Engineer: This site on an Mce-related cell entry protein from Streptomycetaceae mixes aromatic rings, charged side chains and exposed backbone. How can a nanobody cover the greasy parts while satisfying the polar ones?

The target is: MNANPFNLRVIEEFRANGGAVGGEFAGTPLLLLTTRGARSGELRTTPLVYLPDADGRPHVFALNGGAPVAPAWYHNLRAHPESLRVELGGDAFPARAVEVTDPAEYEELWRRQTAAEPKFAAFRERAGRAIPVVRLERRG

The starting nanobody is: QLQLVESGGGLVQAGGSMRLSCAASGTIYGGAMGWHRQAPGKQRELVAKIEDEGLYYDDSVKGRFTISRDNTKNTVYLQMNSLKVEDTAVYYCAAVSEIRQTPIYWGQGTQVTVSS

Here is the predicted structure of the unmutated complex.
Amino acid sequence: MNANPFNLRVIEEFRANGGAVGGEFAGTPLLLLTTRGARSGELRTTPLVYLPDADGRPHVFALNGGAPVAPAWYHNLRAHPESLRVELGGDAFPARAVEVTDPAEYEELWRRQTAAEPKFAAFRERAGRAIPVVRLERRG
Amino acid sequence: QLQLVESGGGLVQAGGSMRLSCAASGTIYGGAMGWHRQAPGKQRELVAKIEDEGLYYDDSVKGRFTISRDNTKNTVYLQMNSLKVEDTAVYYCAAVSEIRQTPIYWGQGTQVTVSS
């Protein structure tokens, strides 16, 4: 369970509207990622903006605002990869996380993400670390 | 809308202590909250961060600074002990949108000056 009231409101609206969230997220591709806490073991659902590839597969960037460490949801998925669930549109499914490691694919995804959100380039530089790019795939 | 207001800065002698507070008004924005600082002529840098599953501290402040959160007051604190002249900076409270990973909401900043 996500304790953040802002995230809870987004989750409620997402679920009520088949994945659409208004306001500052109008027209924004969102998914819900459920992970098991690396330390707590408790499930936590986090709304995330995603980047679809040419085949529609969603990718999420562990940028964390340019911090030198990855966000909690990334650490959680590394600790408990078998506990992932994704909600996308009106669909909900268990998921597999695939880190993009091929350099050409990785840089192409970054190019597309930066074109959509130019701020990503500056925050990538600020982070001083390789930023994981994770593709979320249906499991089973 | 999220608004962040810092308080607690000021002048302190080296070796002293100071506690900064960051009060959030409105809905607490998801994801990490933390403190950044900007010394004269330098880029703003992350000092400490708190989120659901962990804490982060820059190596320059580990063991001296402690970040904490009081969700009942929508407030994040930075306890700064054993202060050094090089800790002199404007300190900014920040919240990172977990959802977008990039939008950062900033406070107005509070000056911390450490005298020798």

Analyst: Structures and outcomes here are computed estimates of the interface, untested by experiment. Numbering runs sequentially along each chain, without an antibody scheme. Each mutant alters the nanobody and is compared with the best design so far.

Engineer: What does E51L/Y56W/E98Y do?

Analyst: Binder Glu51 grazes target Ala72, and Tyr56 rests on target Val69. Glu98 meets target Thr46, hydrogen-bonds to Asn7 and pairs with Arg44. The mutant ranks far lower and has no reliable pose. Losing those polar bonds may contribute, but no change is isolated.

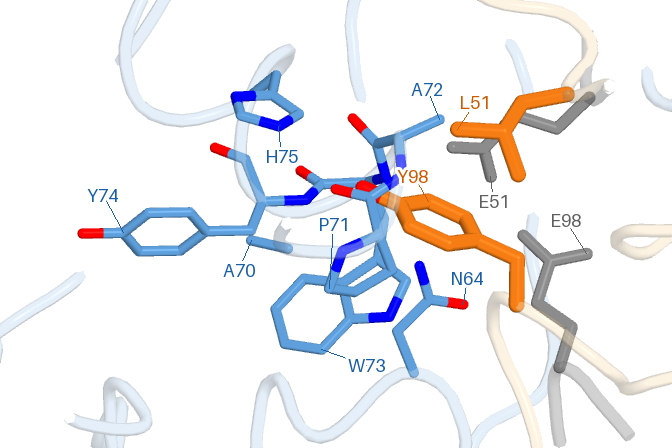
E98Y and E51L overlaid on the earlier pose near target Ala72 and Trp73, with old side chains gray, new ones orange and target residues blue. Dashes in these pictures mark polar contacts in a single prediction; the text counts only contacts that most of the models share.

Engineer: And T27I, in CDR1?

Analyst: Thr27 has no lasting contact. Predicted binding is essentially unchanged, so the starting design stays. Isoleucine reaches target Phe6 while binder Glu53 leaves target Ala72, perhaps an even trade.

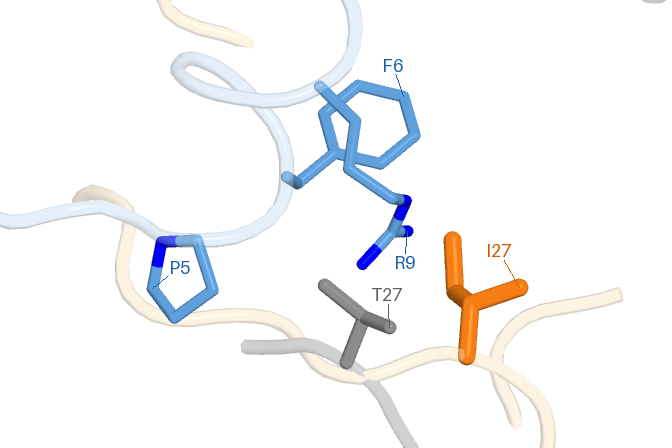
T27I beside target Pro5, Phe6 and Arg9.

Engineer: What about E51V/D52Q/Q101G?

Analyst: Beside the lightly engaged Glu51, Asp52 forms a salt bridge with target Arg44. Gln101 hydrogen-bonds to the target backbone from Leu63 to Gly65. Predicted binding is greatly reduced, with no dependable pose. Glycine lacks an amide side chain to offer that backbone, which is one possible cause.

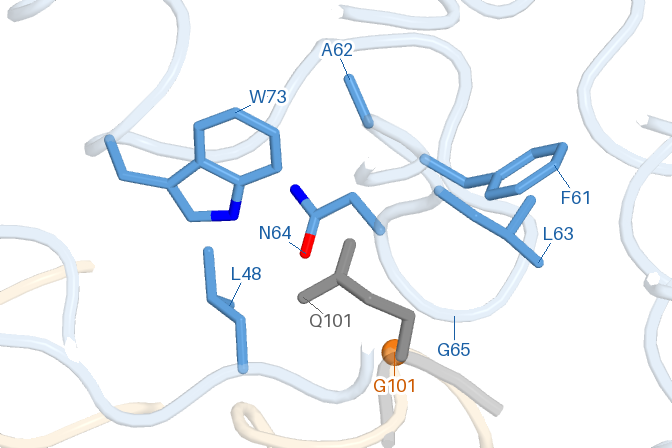
Q101G beside target Leu63, Asn64 and Gly65.

Engineer: How does E98K fare?

Analyst: Glu98, in CDR3, engages target Asn7, Arg44 and Thr46. This single change is predicted to be severely damaging. No clear pose emerges, plausibly because lysine brings a positive charge toward the arginine.

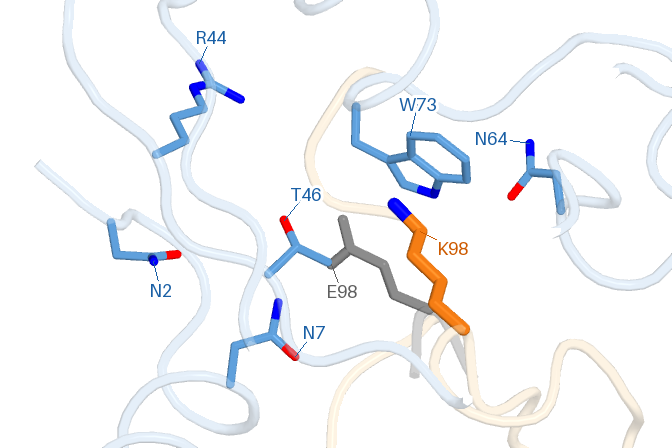
E98K near target Asn7, Arg44 and Thr46.

Engineer: And K49A/I99F/R100L?

Analyst: Lys49 skims target Asn64, Val69 and Ala70. Ile99 nestles among target Phe6, Val10, Phe25, Pro47 and Leu48, while Arg100 lies against target Phe25 and bonds to the Glu24 backbone. The mutant is far less likely to bind, by the model, and cannot be placed reliably. Phenylalanine may crowd the pocket, though the other changes could matter too.

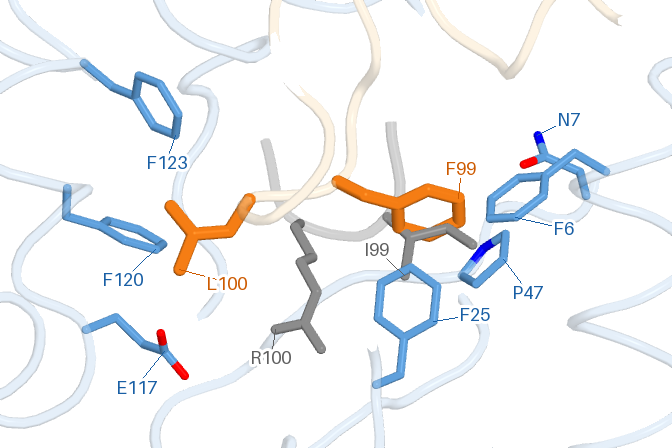
I99F and R100L near target Phe6, Phe25 and Pro47.

Engineer: What happens with Y29D/E98Q/P103L?

Analyst: Tyr29 leans on target Phe6, Glu98 pairs with target Arg44, and Pro103 has no steady partner. Predicted binding is improved, and all three changes carry forward. Asp29 still meets Phe6, despite the like charge of target Glu24 nearby, and Gln98 makes only light contacts. Binder Glu53 now pairs with Arg44, and the binder's Ile28 backbone bonds to target Asn4. These gains may compensate, but no single change earns the credit.

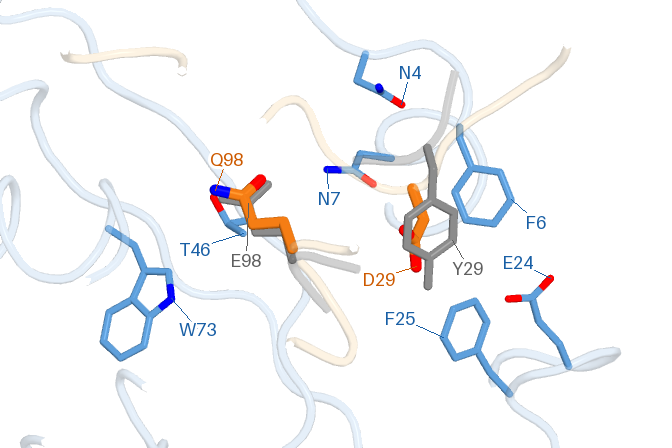
E98Q and Y29D near target Phe6, Asn7 and Glu24.

Engineer: What about G54Y, in CDR2?

Analyst: Gly54 only brushes target Arg39. Predicted affinity increases greatly, making this the best design so far. Tyrosine fits against target Ala38, Ala72, His75 and Asn76, hydrogen-bonding to Asn76 and the Ala38 backbone. Binder Asp52 and Glu53 also gain packing. The ring probably fills vacant space while its hydroxyl finds polar partners.

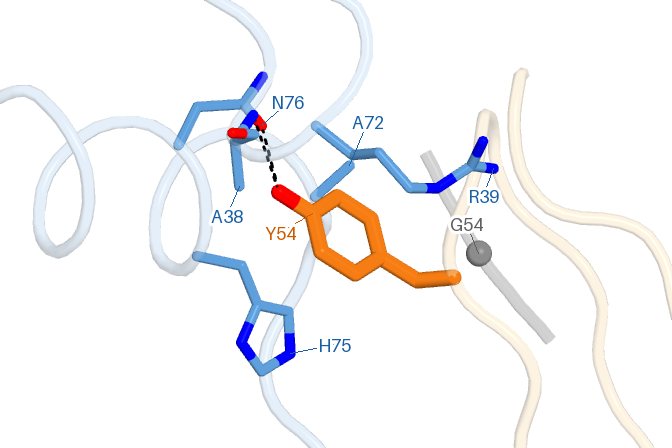
G54Y among target Ala38, Ala72, His75 and Asn76.

Engineer: And E53W/Y54W?

Analyst: Next to Tyr54 in that niche, Glu53 hydrogen-bonds along the target loop from Ala38 to Ser40. The mutant ranks lower. Trp53 holds only target Arg39, and Trp54 only target Ala72 and His75. Extra bulk seems a poor substitute for the lost hydrogen bonds.

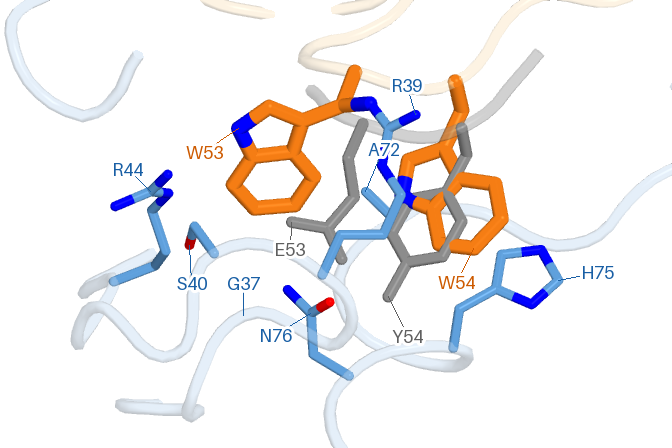
Y54W and E53W near target Arg39, Ala72 and His75.

Engineer: How does D52Q/R100Y compare?

Analyst: Asp52 pairs with target Arg44, and Arg100 contacts target Glu24 and Phe25. The combination is predicted to be tolerated, but is not kept. Gln52 trades the salt bridge for a hydrogen bond to target Asn76, while Tyr100 preserves arginine's contacts and adds target Val49. Neither charge appears essential in this pairing.

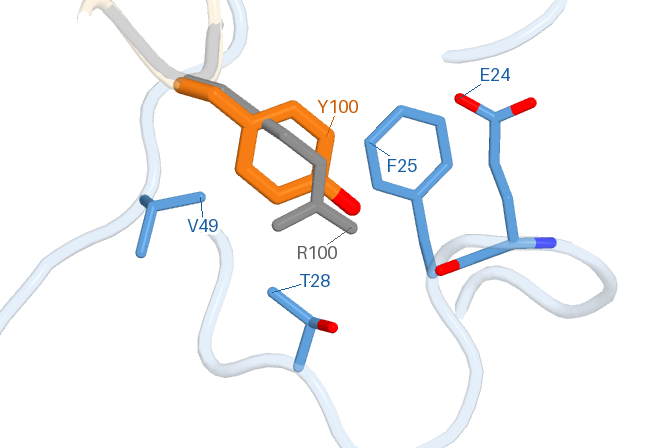
R100Y beside target Glu24, Phe25 and Val49.

Engineer: What does K49S/V96Y/Q101W do?

Analyst: Lys49 now hydrogen-bonds to target Asn64, Val96 grazes the same loop, and Gln101 grips its backbone. Predicted affinity decreases. Tyr96 reaches target Ala67, but Ser49 and Trp101 make only glancing contact, and binder Ile99 loses its backbone bond to target Val49. Binder Gln98 also loses contacts, suggesting that CDR3 shifts.

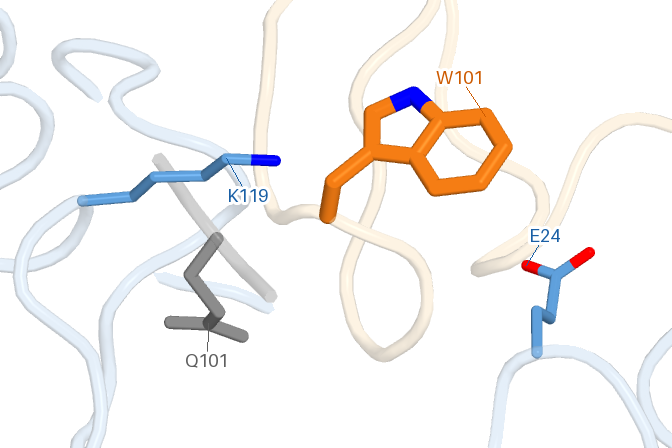
Q101W near target Glu24 and Lys119, with the old binder overlaid on the new pose.

Engineer: And I99Y alone?

Analyst: Ile99 occupies the hydrophobic pocket around target Phe6 and Phe25. Predicted binding is reduced. Tyrosine keeps most of the packing but loses target Leu48 and the Val49 backbone bond. Although neighboring binder residues gain contacts, the larger ring probably seats less well.

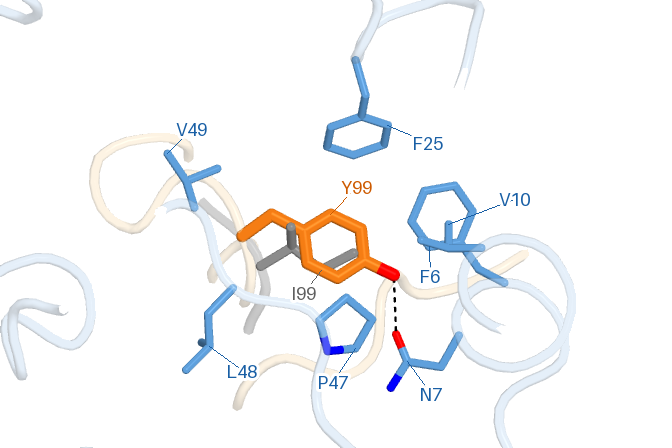
I99Y among target Phe6, Phe25, Leu48 and Val49.

Engineer: What about D52L/Q98L/Q101L?

Analyst: Asp52 pairs with target Arg44, Gln98 currently bonds to target Asn7, and Gln101 bonds to target backbone. The mutant ranks far lower, without a trustworthy pose. Leucine side chains cannot hydrogen-bond, so they may leave these polar partners unsatisfied.

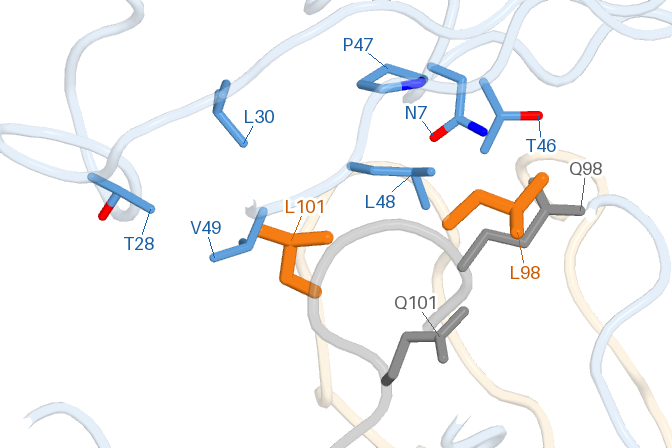
Q101L and Q98L overlaid on the earlier pose near target Asn7, Thr46 and Val49.

Engineer: How does G31Y/T102I fare?

Analyst: Gly31 has no stable contact, and Thr102 sits against target Phe120 and Phe123. The pair is predicted to be advantageous, and both carry forward. Ile102 keeps both rings and adds target Glu117, while Tyr31 finds no steady partner. Isoleucine plausibly suits this aromatic patch, but CDR1 contacts also shift and binder Gln98 gains a bond to target Asn4, so Tyr31 may help indirectly.

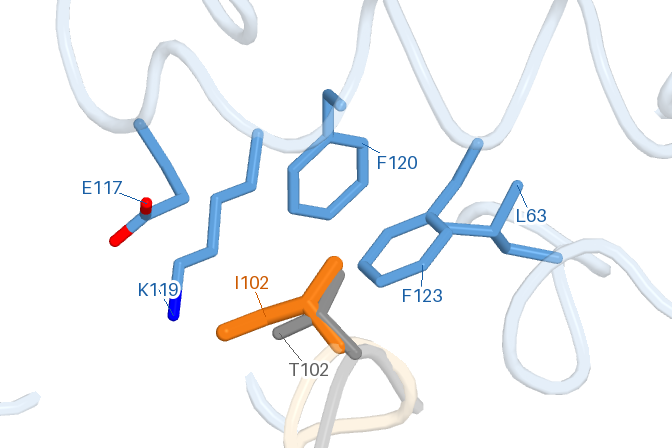
T102I beside target Glu117, Phe120 and Phe123.

Engineer: And E53T/R100V?

Analyst: Glu53 holds the target loop from Gly37 to Ser40, and Arg100 contacts target Glu24, Phe25 and Thr28. Predicted affinity decreases sharply. Both replacements scarcely touch the target, and binder Tyr54 loses target Ala38. These short, branched side chains probably lack the reach.

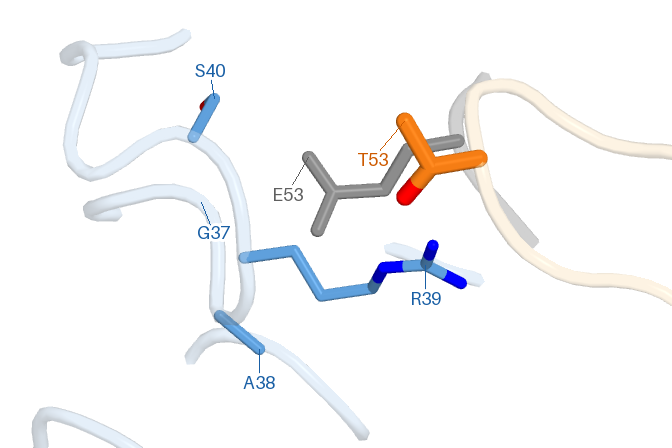
E53T beside the target loop from Gly37 to Ser40.

Engineer: What happens with Y54L/I104F?

Analyst: Tyr54 bonds to target Ala38 and Asn76, and Ile104 touches target Gly65 and Phe123. The mutant is less likely to bind, by the model. Phe104 keeps the same partners, whereas Leu54 retains only target Ala72 and His75, making the loss of tyrosine the likelier cause.

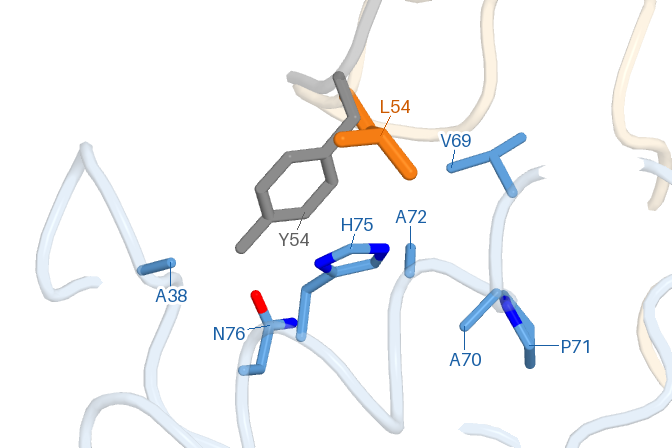
Y54L near target Ala38, Ala72, His75 and Asn76.

Engineer: And D29H/A32K?

Analyst: Asp29 now rests on target Asn4 and Pro5, and Ala32 skims target Asn64. Predicted binding is greatly reduced, with no credible pose. These modest contacts do not explain so large a drop, although lysine might be hard to accommodate.

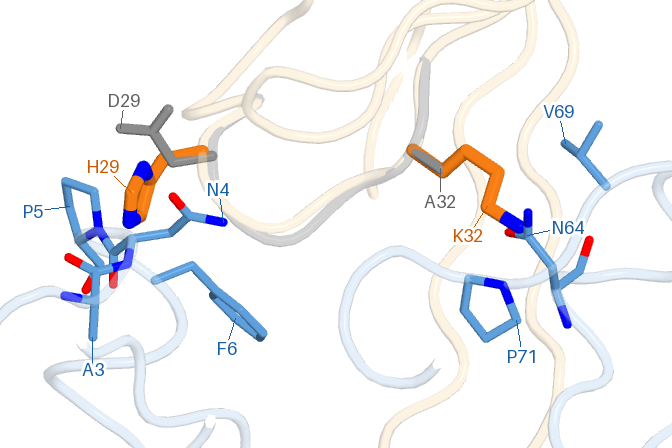
A32K and D29H overlaid on the earlier pose near target Asn4, Pro5 and Asn64.

Engineer: What about Y56F/R100K?

Analyst: Tyr56 covers target Pro68 and Val69, while Arg100 engages target Glu24, Phe25 and Thr28. Predicted binding is about unchanged, and the best design so far stays. Only the Thr28 hydrogen bond disappears, suggesting that it and the tyrosine hydroxyl are dispensable.

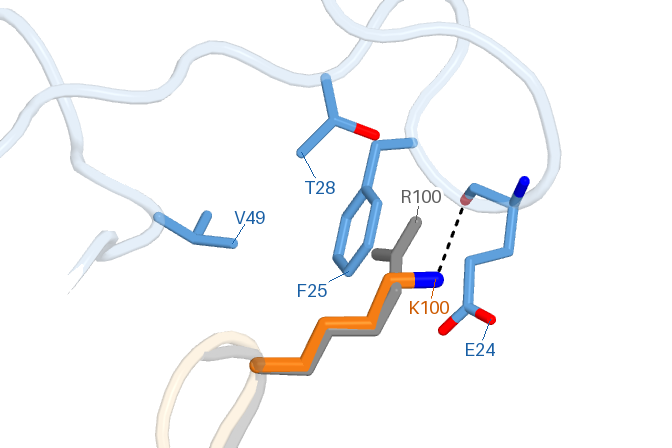
R100K beside target Glu24, Phe25 and Thr28.

Engineer: And Y56I?

Analyst: Tyr56 spans target Pro68 and Val69. The mutant ranks lower. Isoleucine reaches only Val69, so covering both probably takes a broad ring.

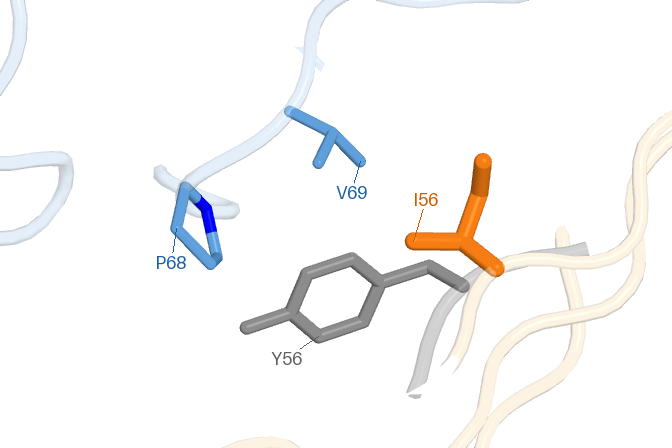
Y56I beside target Pro68 and Val69.

Engineer: Which design ranks highest overall?

Analyst: The one carrying Y29D/G31Y/G54Y/E98Q/T102I/P103L, which ranks far above the start and has a confidently predicted interface.

Its sequence is: QLQLVESGGGLVQAGGSMRLSCAASGTIDGYAMGWHRQAPGKQRELVAKIEDEYLYYDDSVKGRFTISRDNTKNTVYLQMNSLKVEDTAVYYCAAVSQIRQILIYWGQGTQVTVSS

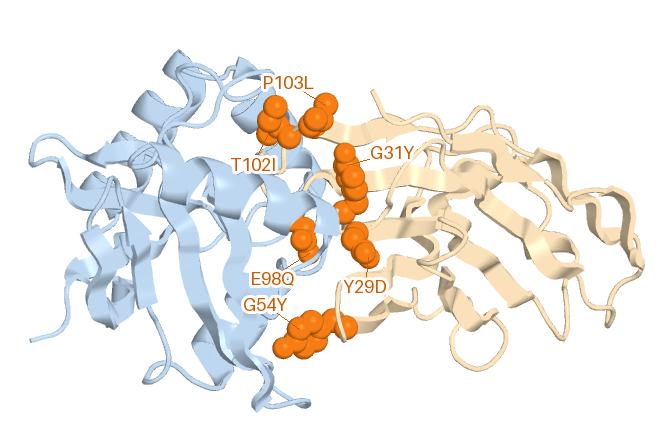
The final complex, with the target pale blue, the binder pale orange and side chains that differ from the start as orange spheres.

Engineer: What does this target want from a binder?

Analyst: In CDR2, the predictions favor Tyr54, the clearest single gain, which combines packing with hydrogen bonds. They also favor a long polar side chain, Glu53, against the target's Ala38 to Ser40 loop, and an aromatic ring at binder position 56.

In CDR3, they favor compact, hydrophobic Ile99 in the pocket, flanked by hydrogen-bonding Gln98 and Gln101, with Ile102 and Ile104 against the patch around target Phe123. Position 100 seems to need reach more than charge.

They disfavor lysine at 98, tyrosine at 99 and isoleucine at 56. Replacing the polar side chains at 53, 98 or 101 with greasy or bulky ones also looks costly, though that evidence comes from combined changes.